The target is the putative catalytic core domain of a MazG-type NTP pyrophosphohydrolase. Its binding site combines exposed hydrophobic side chains, a glycine-rich loop and a cluster of glutamates.

Target sequence: MVVKPSERWRERVAEEARGLAAGTVDPSCAWAVELFPEPMLTATDAVLAAFDAEVGELREPSDARGFEAVERVVRSLNRVNEEFGGAAYETEEREELCAYIDGVLSWHGLDVAALAARRGLGRHEITDRWRDW

Starting minibinder, 67 residues: MSESEALDNEFAEFLEDFIIEIAEAAKGLSRAEKHKIKQALMAFADEIGKVSPEVSRRAKKAANDQF

In silico complex, binder last:
């Protein structure tokens, strides 16, 4: 099972909130609640869960079906990003999302490097053509 | 390349360079401050997109690359 990065981000928000309440975090240095509003985390959770469910239902998928699932999750994340002003995901979050997508495919038995190579892509490039984040 | 495309290309290149300079100037700022800068850049690119979708796309990519 691959852990959703949005779940880790939510924990960062909760940890920061506890630190603010305990006086161990300077309010001027707090950042997680501004980067990770709960509506954005909820929307991201839903997209990532749907991707995991979709890939988990594939049985010996063709390359085309694998890339259709990737296209769908990437375009869904485009919509979340746009909903939140086009700045929902920064560099670290983008890397975690891309790692999640790769990890879900791998968890469900797809050879991501081979899939990418058959399309002339490096493993890290499987989201690039559709990604606006 | 048409004259309009050439002007769009020059504008996009200027914005790409400008965004790099903003990112350099922002190095010492907090994550929250950098996030607000990225939000402002995306809003600016959205306004450009009303007249030039390609320039907007390039500006957004540059902001994503830097932030």
């Amino acid at each position: 099972m691959v852990v959703k990065p949005s779940e880790r981000w939510r924990e960062r928000v909760a940890e920061e909130a506890r630190g603010l309440a305990a006086g161990t975090v300077d309010p001027s240095c707090a950042w997680a609640v501004e980067l990770f509003p709960e509506p954005m985390l909820t929307a991201t959770d839903a997209v990532l869960a749907a991707f995991d469910a979709e890939v988990g239902e594939l049985r010996e998928p063709s390359d085309a079906r694998g890339f259709e699932a990737v296209e769908r999750v990437v375009r869904s994340l485009n919509r979340v990003n746009e909903e939140f002003g086009g700045a929902a995901y920064e560099t670290e979050e983008r890397e975690e999302l891309c790692a999640y997508i790769d990890g879900v495919l791998s968890w469900h038995g797809l050879d991501v490097a081979a899939l990418a190579a058959r399309r002339g892509l490096g493993r890290h490039e499987i989201t690039d053509r559709w990604r606006d984040w | 390349m048409s004259e309009s495309e050439a002007l769009d290309n020059e504008f996009a290149e200027f914005l790409e360079d400008f965004i790099i300079e903003i990112a350099e100037a922002a190095k010492g700022l907090s994550r929250a401050e950098k996030h607000k800068i990225k939000q402002a850049l995306m809003a600016f690119a959205d306004e450009i997109g009303k007249v030039s979708p390609e320039v907007s796309r390039r500006a957004k990519k540059a902001a994503n690359d830097q932030f």

The binder's second helix lies across the target's W31, E34 and L35 and the stretch from G86 to R94. The end of its third helix reaches the target's D132 and W133. All structures and binding effects here are model predictions, so experiments might show something different. Each variant is built on, and compared with, the best design so far, called the template.

## Variant 1: positions 31, 42 and 67

Mutating R to V at position 31, M to Q at position 42 and F to L at position 67 is predicted to impair binding greatly. In the template, R31 forms salt bridges with the target's E90, E92 and E93, M42 rests on target G86, and the F67 backbone hydrogen-bonds to target T91. The variant cannot be placed reliably, so its contacts are unknown. Losing the positive charge is a plausible cause, but the mutations cannot be separated.

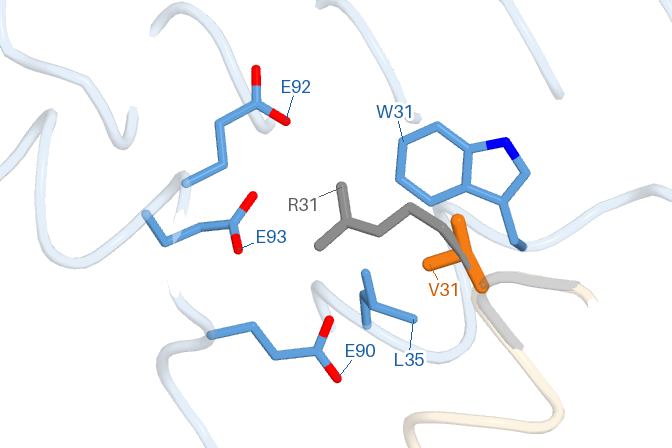
R to V at position 31, overlaid on the template's pose, with the old side chain gray, the new one orange and target W31, E90, E92 and E93 blue. These views use one predicted model apiece and draw its polar contacts as dashes; only those that persist from model to model count as bonds in the text.

## Variant 2: position 38

With K to Q at position 38, the modelled interaction gets much weaker. Both side chains reach from the second helix to target A87, but only lysine hydrogen-bonds to the backbone of target Y89. That bond appears to be worth more than any relief from removing a positive charge near the target's R94.

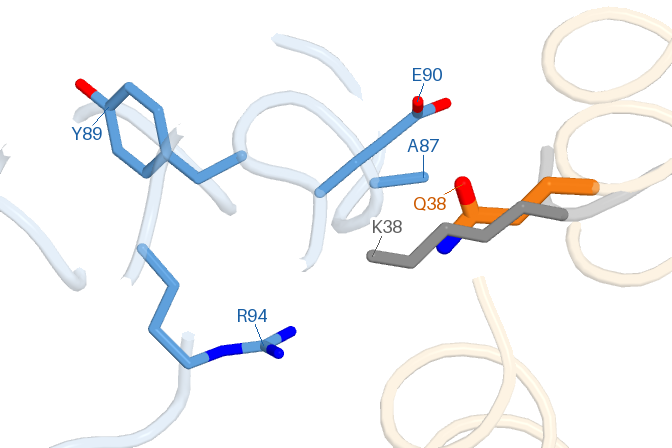
K to Q at position 38, with target A87, Y89, E90 and R94.

## Variant 3: position 42

Changing M to I at position 42 is predicted to improve binding, and this becomes the template. Both residues sit against target G86, where the lack of a side chain leaves the backbone accessible. Isoleucine is more compact and less flexible than methionine, but the unchanged contact does not explain the gain.

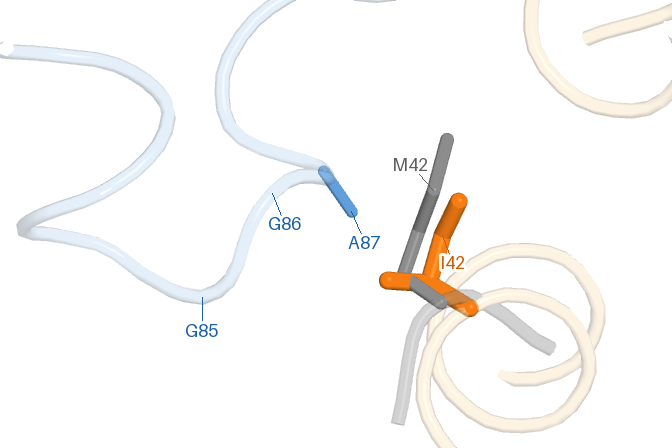
M to I at position 42, beside target G85, G86 and A87.

## Variant 4: positions 31 and 38

Pairing R to A at position 31 with K to G at position 38 makes the modelled interaction far weaker. No dependable binding arrangement emerges. Alanine cannot replace arginine's salt bridges to the target's glutamates, and glycine has no side chain to reach target Y89. Glycine may also loosen the helix.

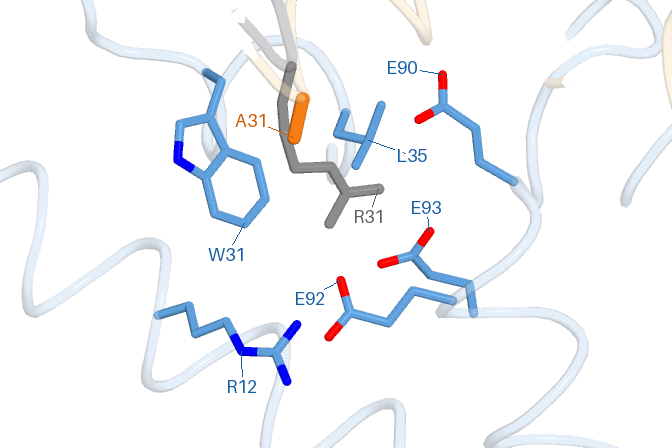
R to A at position 31, overlaid on the template's pose, with target W31, E90, E92 and E93.

## Variant 5: positions 39 and 42

Together, Q to I at position 39 and I to F at position 42 are predicted to impair binding. Position 39 only grazes target A87 before and after. The phenylalanine keeps the contact with target G86 and adds A87, while binder K38 gains contact with target E90. These added contacts do not account for the decline.

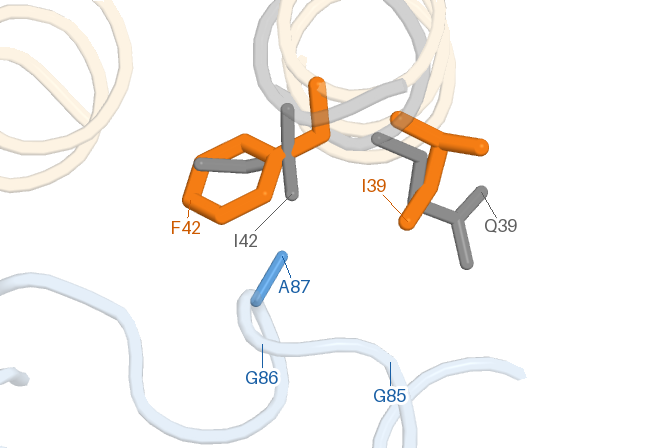
I to F at position 42 and Q to I at position 39, near target G85, G86 and A87.

## Variant 6: position 32

Predicted binding is about the same after A to S at position 32, so the template stays. Alanine touches target W31, whereas serine hydrogen-bonds to target E34. A small hydrophobic contact seems to be traded for a polar one of similar value.

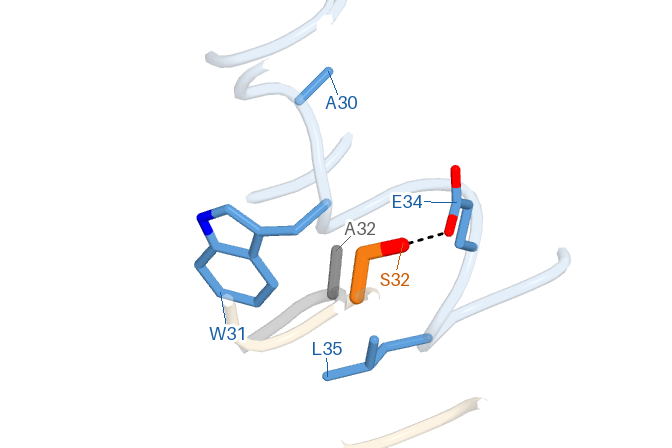
A to S at position 32, with target W31 and E34.

## Variant 7: positions 18, 21 and 65

With F to E at position 18, E to K at position 21 and D to Q at position 65, the modelled interaction gets stronger, and all three join the template. Positions 18 and 21 lie in the first helix and 65 in the third. None touches the target consistently, before or after. An indirect effect on the binder's fold or charge distribution is possible, with no single mutation earning the credit.

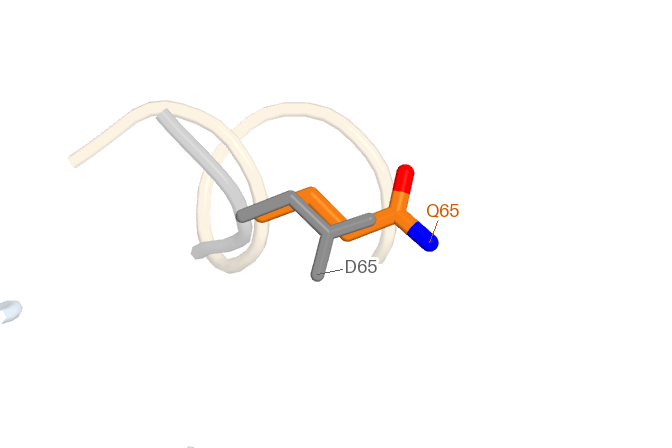
D to Q at position 65, with no target residue close enough to draw.

## Variant 8: positions 31 and 32

Combining R to V at position 31 with A to R at position 32 weakens the modelled interaction. Valine lies against target W31 and L35 but gives up the salt bridges to E90, E92 and E93. The new arginine contacts target W31, pairs with E34 and hydrogen-bonds to the S28 backbone. Moving the charge along by one position apparently fails to make up for leaving the glutamate cluster.

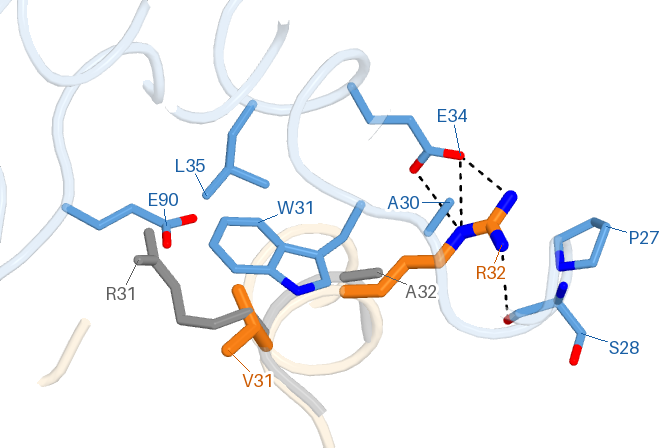
A to R at position 32 and R to V at position 31, with target S28, W31, E34, L35 and E90.

## Variant 9: positions 3, 10 and 29

Mutating E to P at position 3, E to A at position 10 and L to K at position 29 leaves predicted binding essentially unchanged, and none is kept. These positions, in the first helix and the following loop, make no lasting contact with the target in either design.

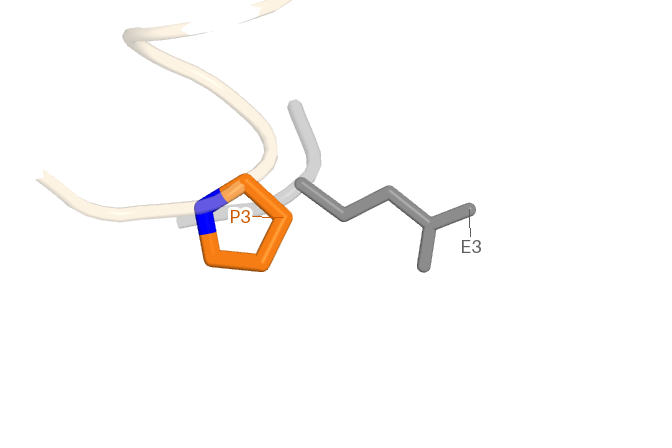
E to P at position 3, with no target residue within drawing range.

## Variant 10: position 4

S to Q at position 4 makes little difference to the modelled interaction and is not carried forward. Neither residue engages the target steadily from this spot in the first helix. Elsewhere, binder H35 picks up a contact with target E34, without evident benefit.

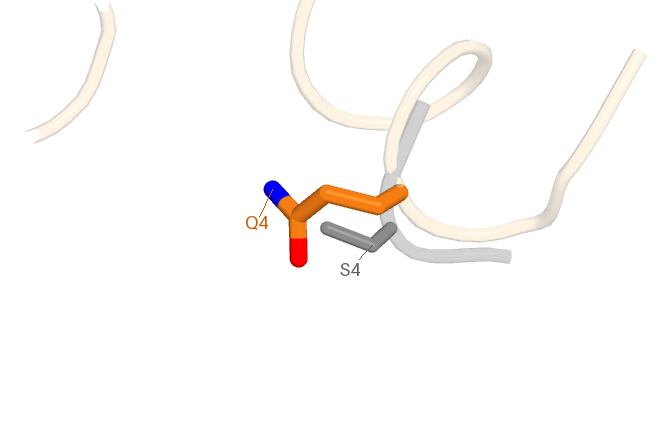
S to Q at position 4, with no target residue near enough to show.

## Variant 11: positions 31 and 35

Changing R to K at position 31 and H to M at position 35 is predicted to impair binding severely. Lysine preserves the salt bridges to target E90, E92 and E93. Methionine touches target E34 and L35, but loses histidine's packing and hydrogen bond with E90. That points toward position 35, although lysine may also be an imperfect substitute for arginine's broad, flat charged group.

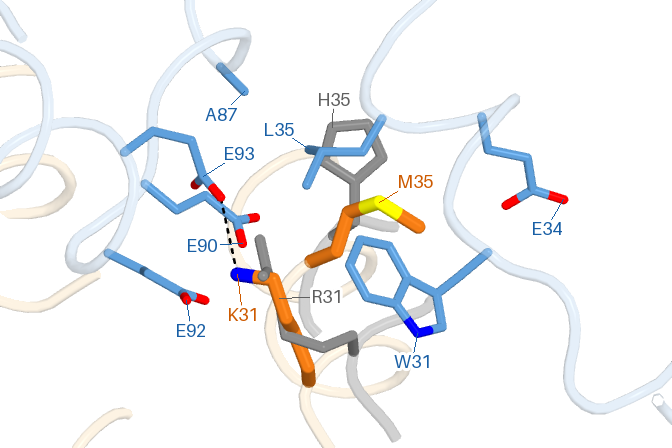
R to K at position 31 and H to M at position 35, with target E34, L35, E90, E92 and E93.

## Variant 12: positions 21 and 42

After K to E at position 21 and I to A at position 42, predicted binding holds level and the template is unchanged. Position 21 still has no steady target contact. Alanine loses the contact with target G86 and only brushes A87. Meanwhile, binder A32 reaches target C29, and binder H35 touches target W31 and hydrogen-bonds to E34, which may compensate.

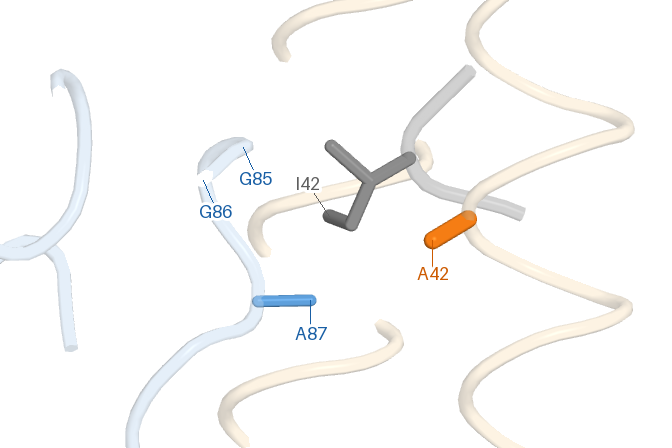
I to A at position 42, beside target G85, G86 and A87.

## Variant 13: positions 10 and 14

E to A at position 10 and F to V at position 14 are together predicted to improve binding, and both enter the template. Neither first-helix position holds a contact with the target before or after, so the interface offers no direct explanation. The same alanine appeared in the neutral variant 9, but with different partners, leaving its own contribution unresolved.

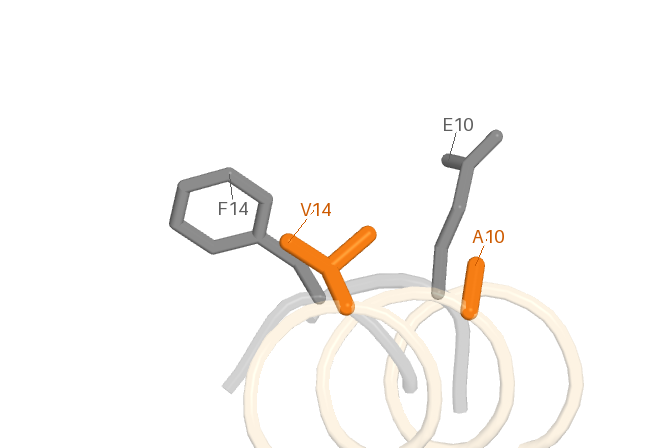
E to A at position 10 and F to V at position 14, with no target residue close enough to draw.

## Variant 14: positions 31, 35 and 36

With R to K at position 31, H to N at position 35 and K to R at position 36, the modelled interaction gets weaker. Lysine retains the salt bridges to the target's glutamate cluster. Asparagine keeps a hydrogen bond to target E90 and adds one to the A87 backbone, while the new arginine turns a glancing contact with target E34 into a salt bridge. The contacts do not explain the loss, though the milder decline than in variant 11 fits a preference for a polar side chain at 35.

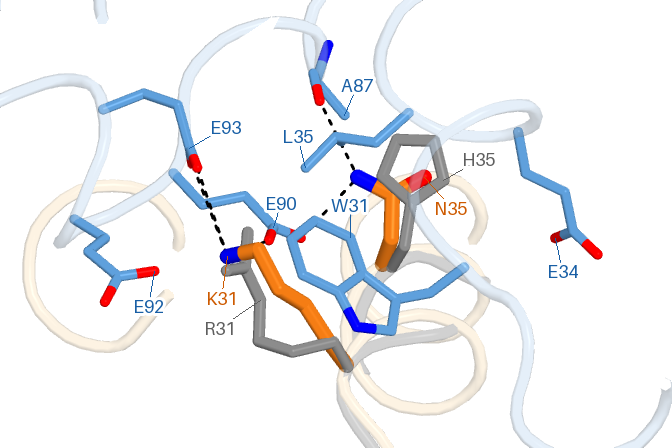
R to K at position 31 and H to N at position 35, with target L35, A87, E90, E92 and E93.

## Variant 15: position 32

A to F at position 32 has no clear effect on predicted binding, so alanine stays. The ring keeps the contact with target W31 and extends to E34, but binder R31 loses its own contact with that tryptophan. The gain and loss may cancel.

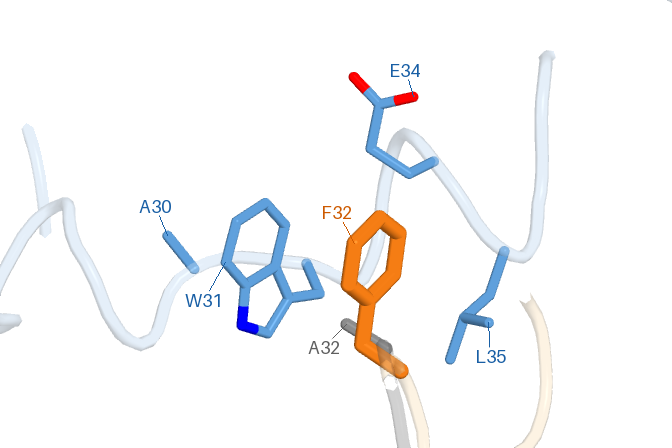
A to F at position 32, with target W31 and E34.

## Variant 16: positions 32 and 64

Mutating A to L at position 32 and N to K at position 64 is predicted to impair binding. Leucine contacts target E34 instead of W31. In the third helix, lysine keeps the backbone hydrogen bond to target R94 and touches D132, but loses asparagine's bond to the D132 backbone and its contact with W133. Since position 32 tolerates both serine and phenylalanine, position 64 is the likelier cause.

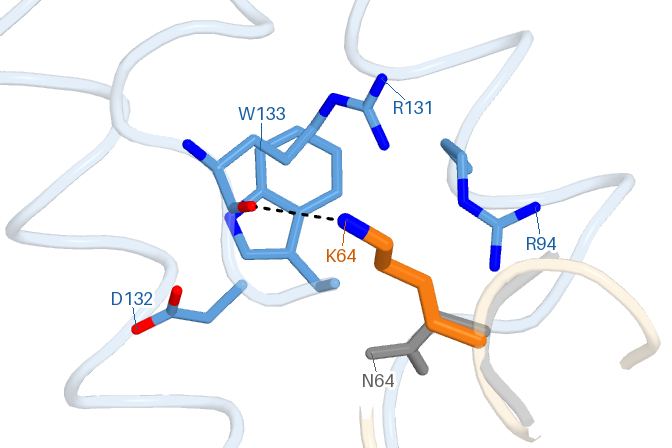
N to K at position 64, with target R94, D132 and W133.

## Variant 17: positions 42, 64 and 66

I to Y at position 42, N to S at position 64 and Q to S at position 66 leave the modelled interaction much weaker. In the template, these positions respectively cover target G86, engage R94, D132 and W133, and skim T91. The variant's placement is too uncertain to read contacts from. Serine may be too short to replace asparagine, but the other mutations could matter as well.

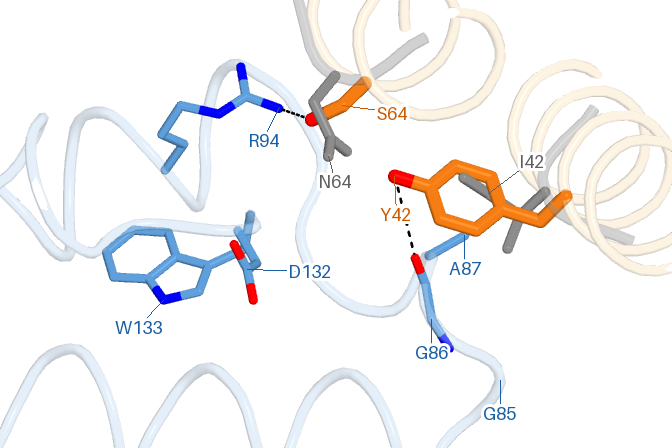
N to S at position 64 and I to Y at position 42, with target G86, R94, D132 and W133.

## Variant 18: positions 11, 42 and 48

F to L at position 11, I to F at position 42 and I to V at position 48 give about the same predicted binding and are not adopted. Positions 11 and 48 make no regular target contact, and phenylalanine again spans target G86 and A87. Binder H35 trades target A87 for W31 and a hydrogen bond to E34, while binder N64 loses target W133. The interface seems to rearrange without net gain.

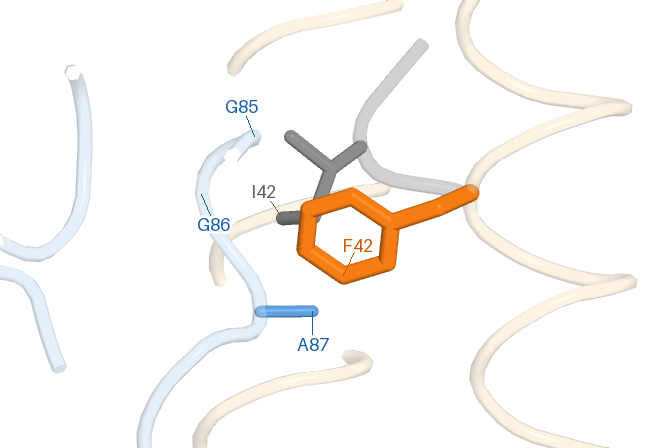
I to F at position 42, beside target G85, G86 and A87.

## What this target wants

The best design is variant 13, predicted to bind far better than the start. It carries A10, V14, E18, K21, I42 and Q65.

Final sequence: MSESEALDNAFAEVLEDEIIKIAEAAKGLSRAEKHKIKQALIAFADEIGKVSPEVSRRAKKAANQQF

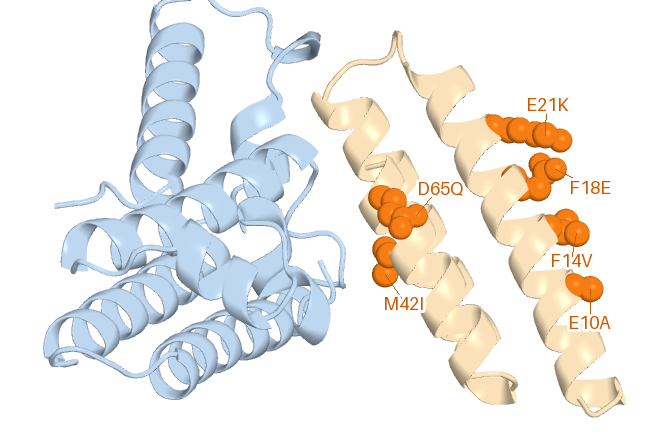
The final complex, with the target pale blue, the binder pale orange and side chains that differ from the start as orange spheres.

The predictions favor a second helix that meets the target's acidic patch with charged and polar side chains. That means arginine at binder position 31 for target E90, E92 and E93, histidine at 35 for target L35 and E90, and lysine at 38 for the target's Y89 backbone. Of these, only the lysine's importance is isolated by a single mutation. At the binder's far end, they favor asparagine at 64 against target D132 and W133, with the backbone at 67 bonding to target T91.

Binder position 32 accepts small or bulky residues. At 42, isoleucine is preferred to methionine over target G86, though alanine and phenylalanine are tolerated in some combinations. Positions away from the interface can also improve predicted binding. The changes to avoid are those that strip the charge from 31 or the side-chain hydrogen bonds from 35, 38 and 64, even when they bring new contacts nearby.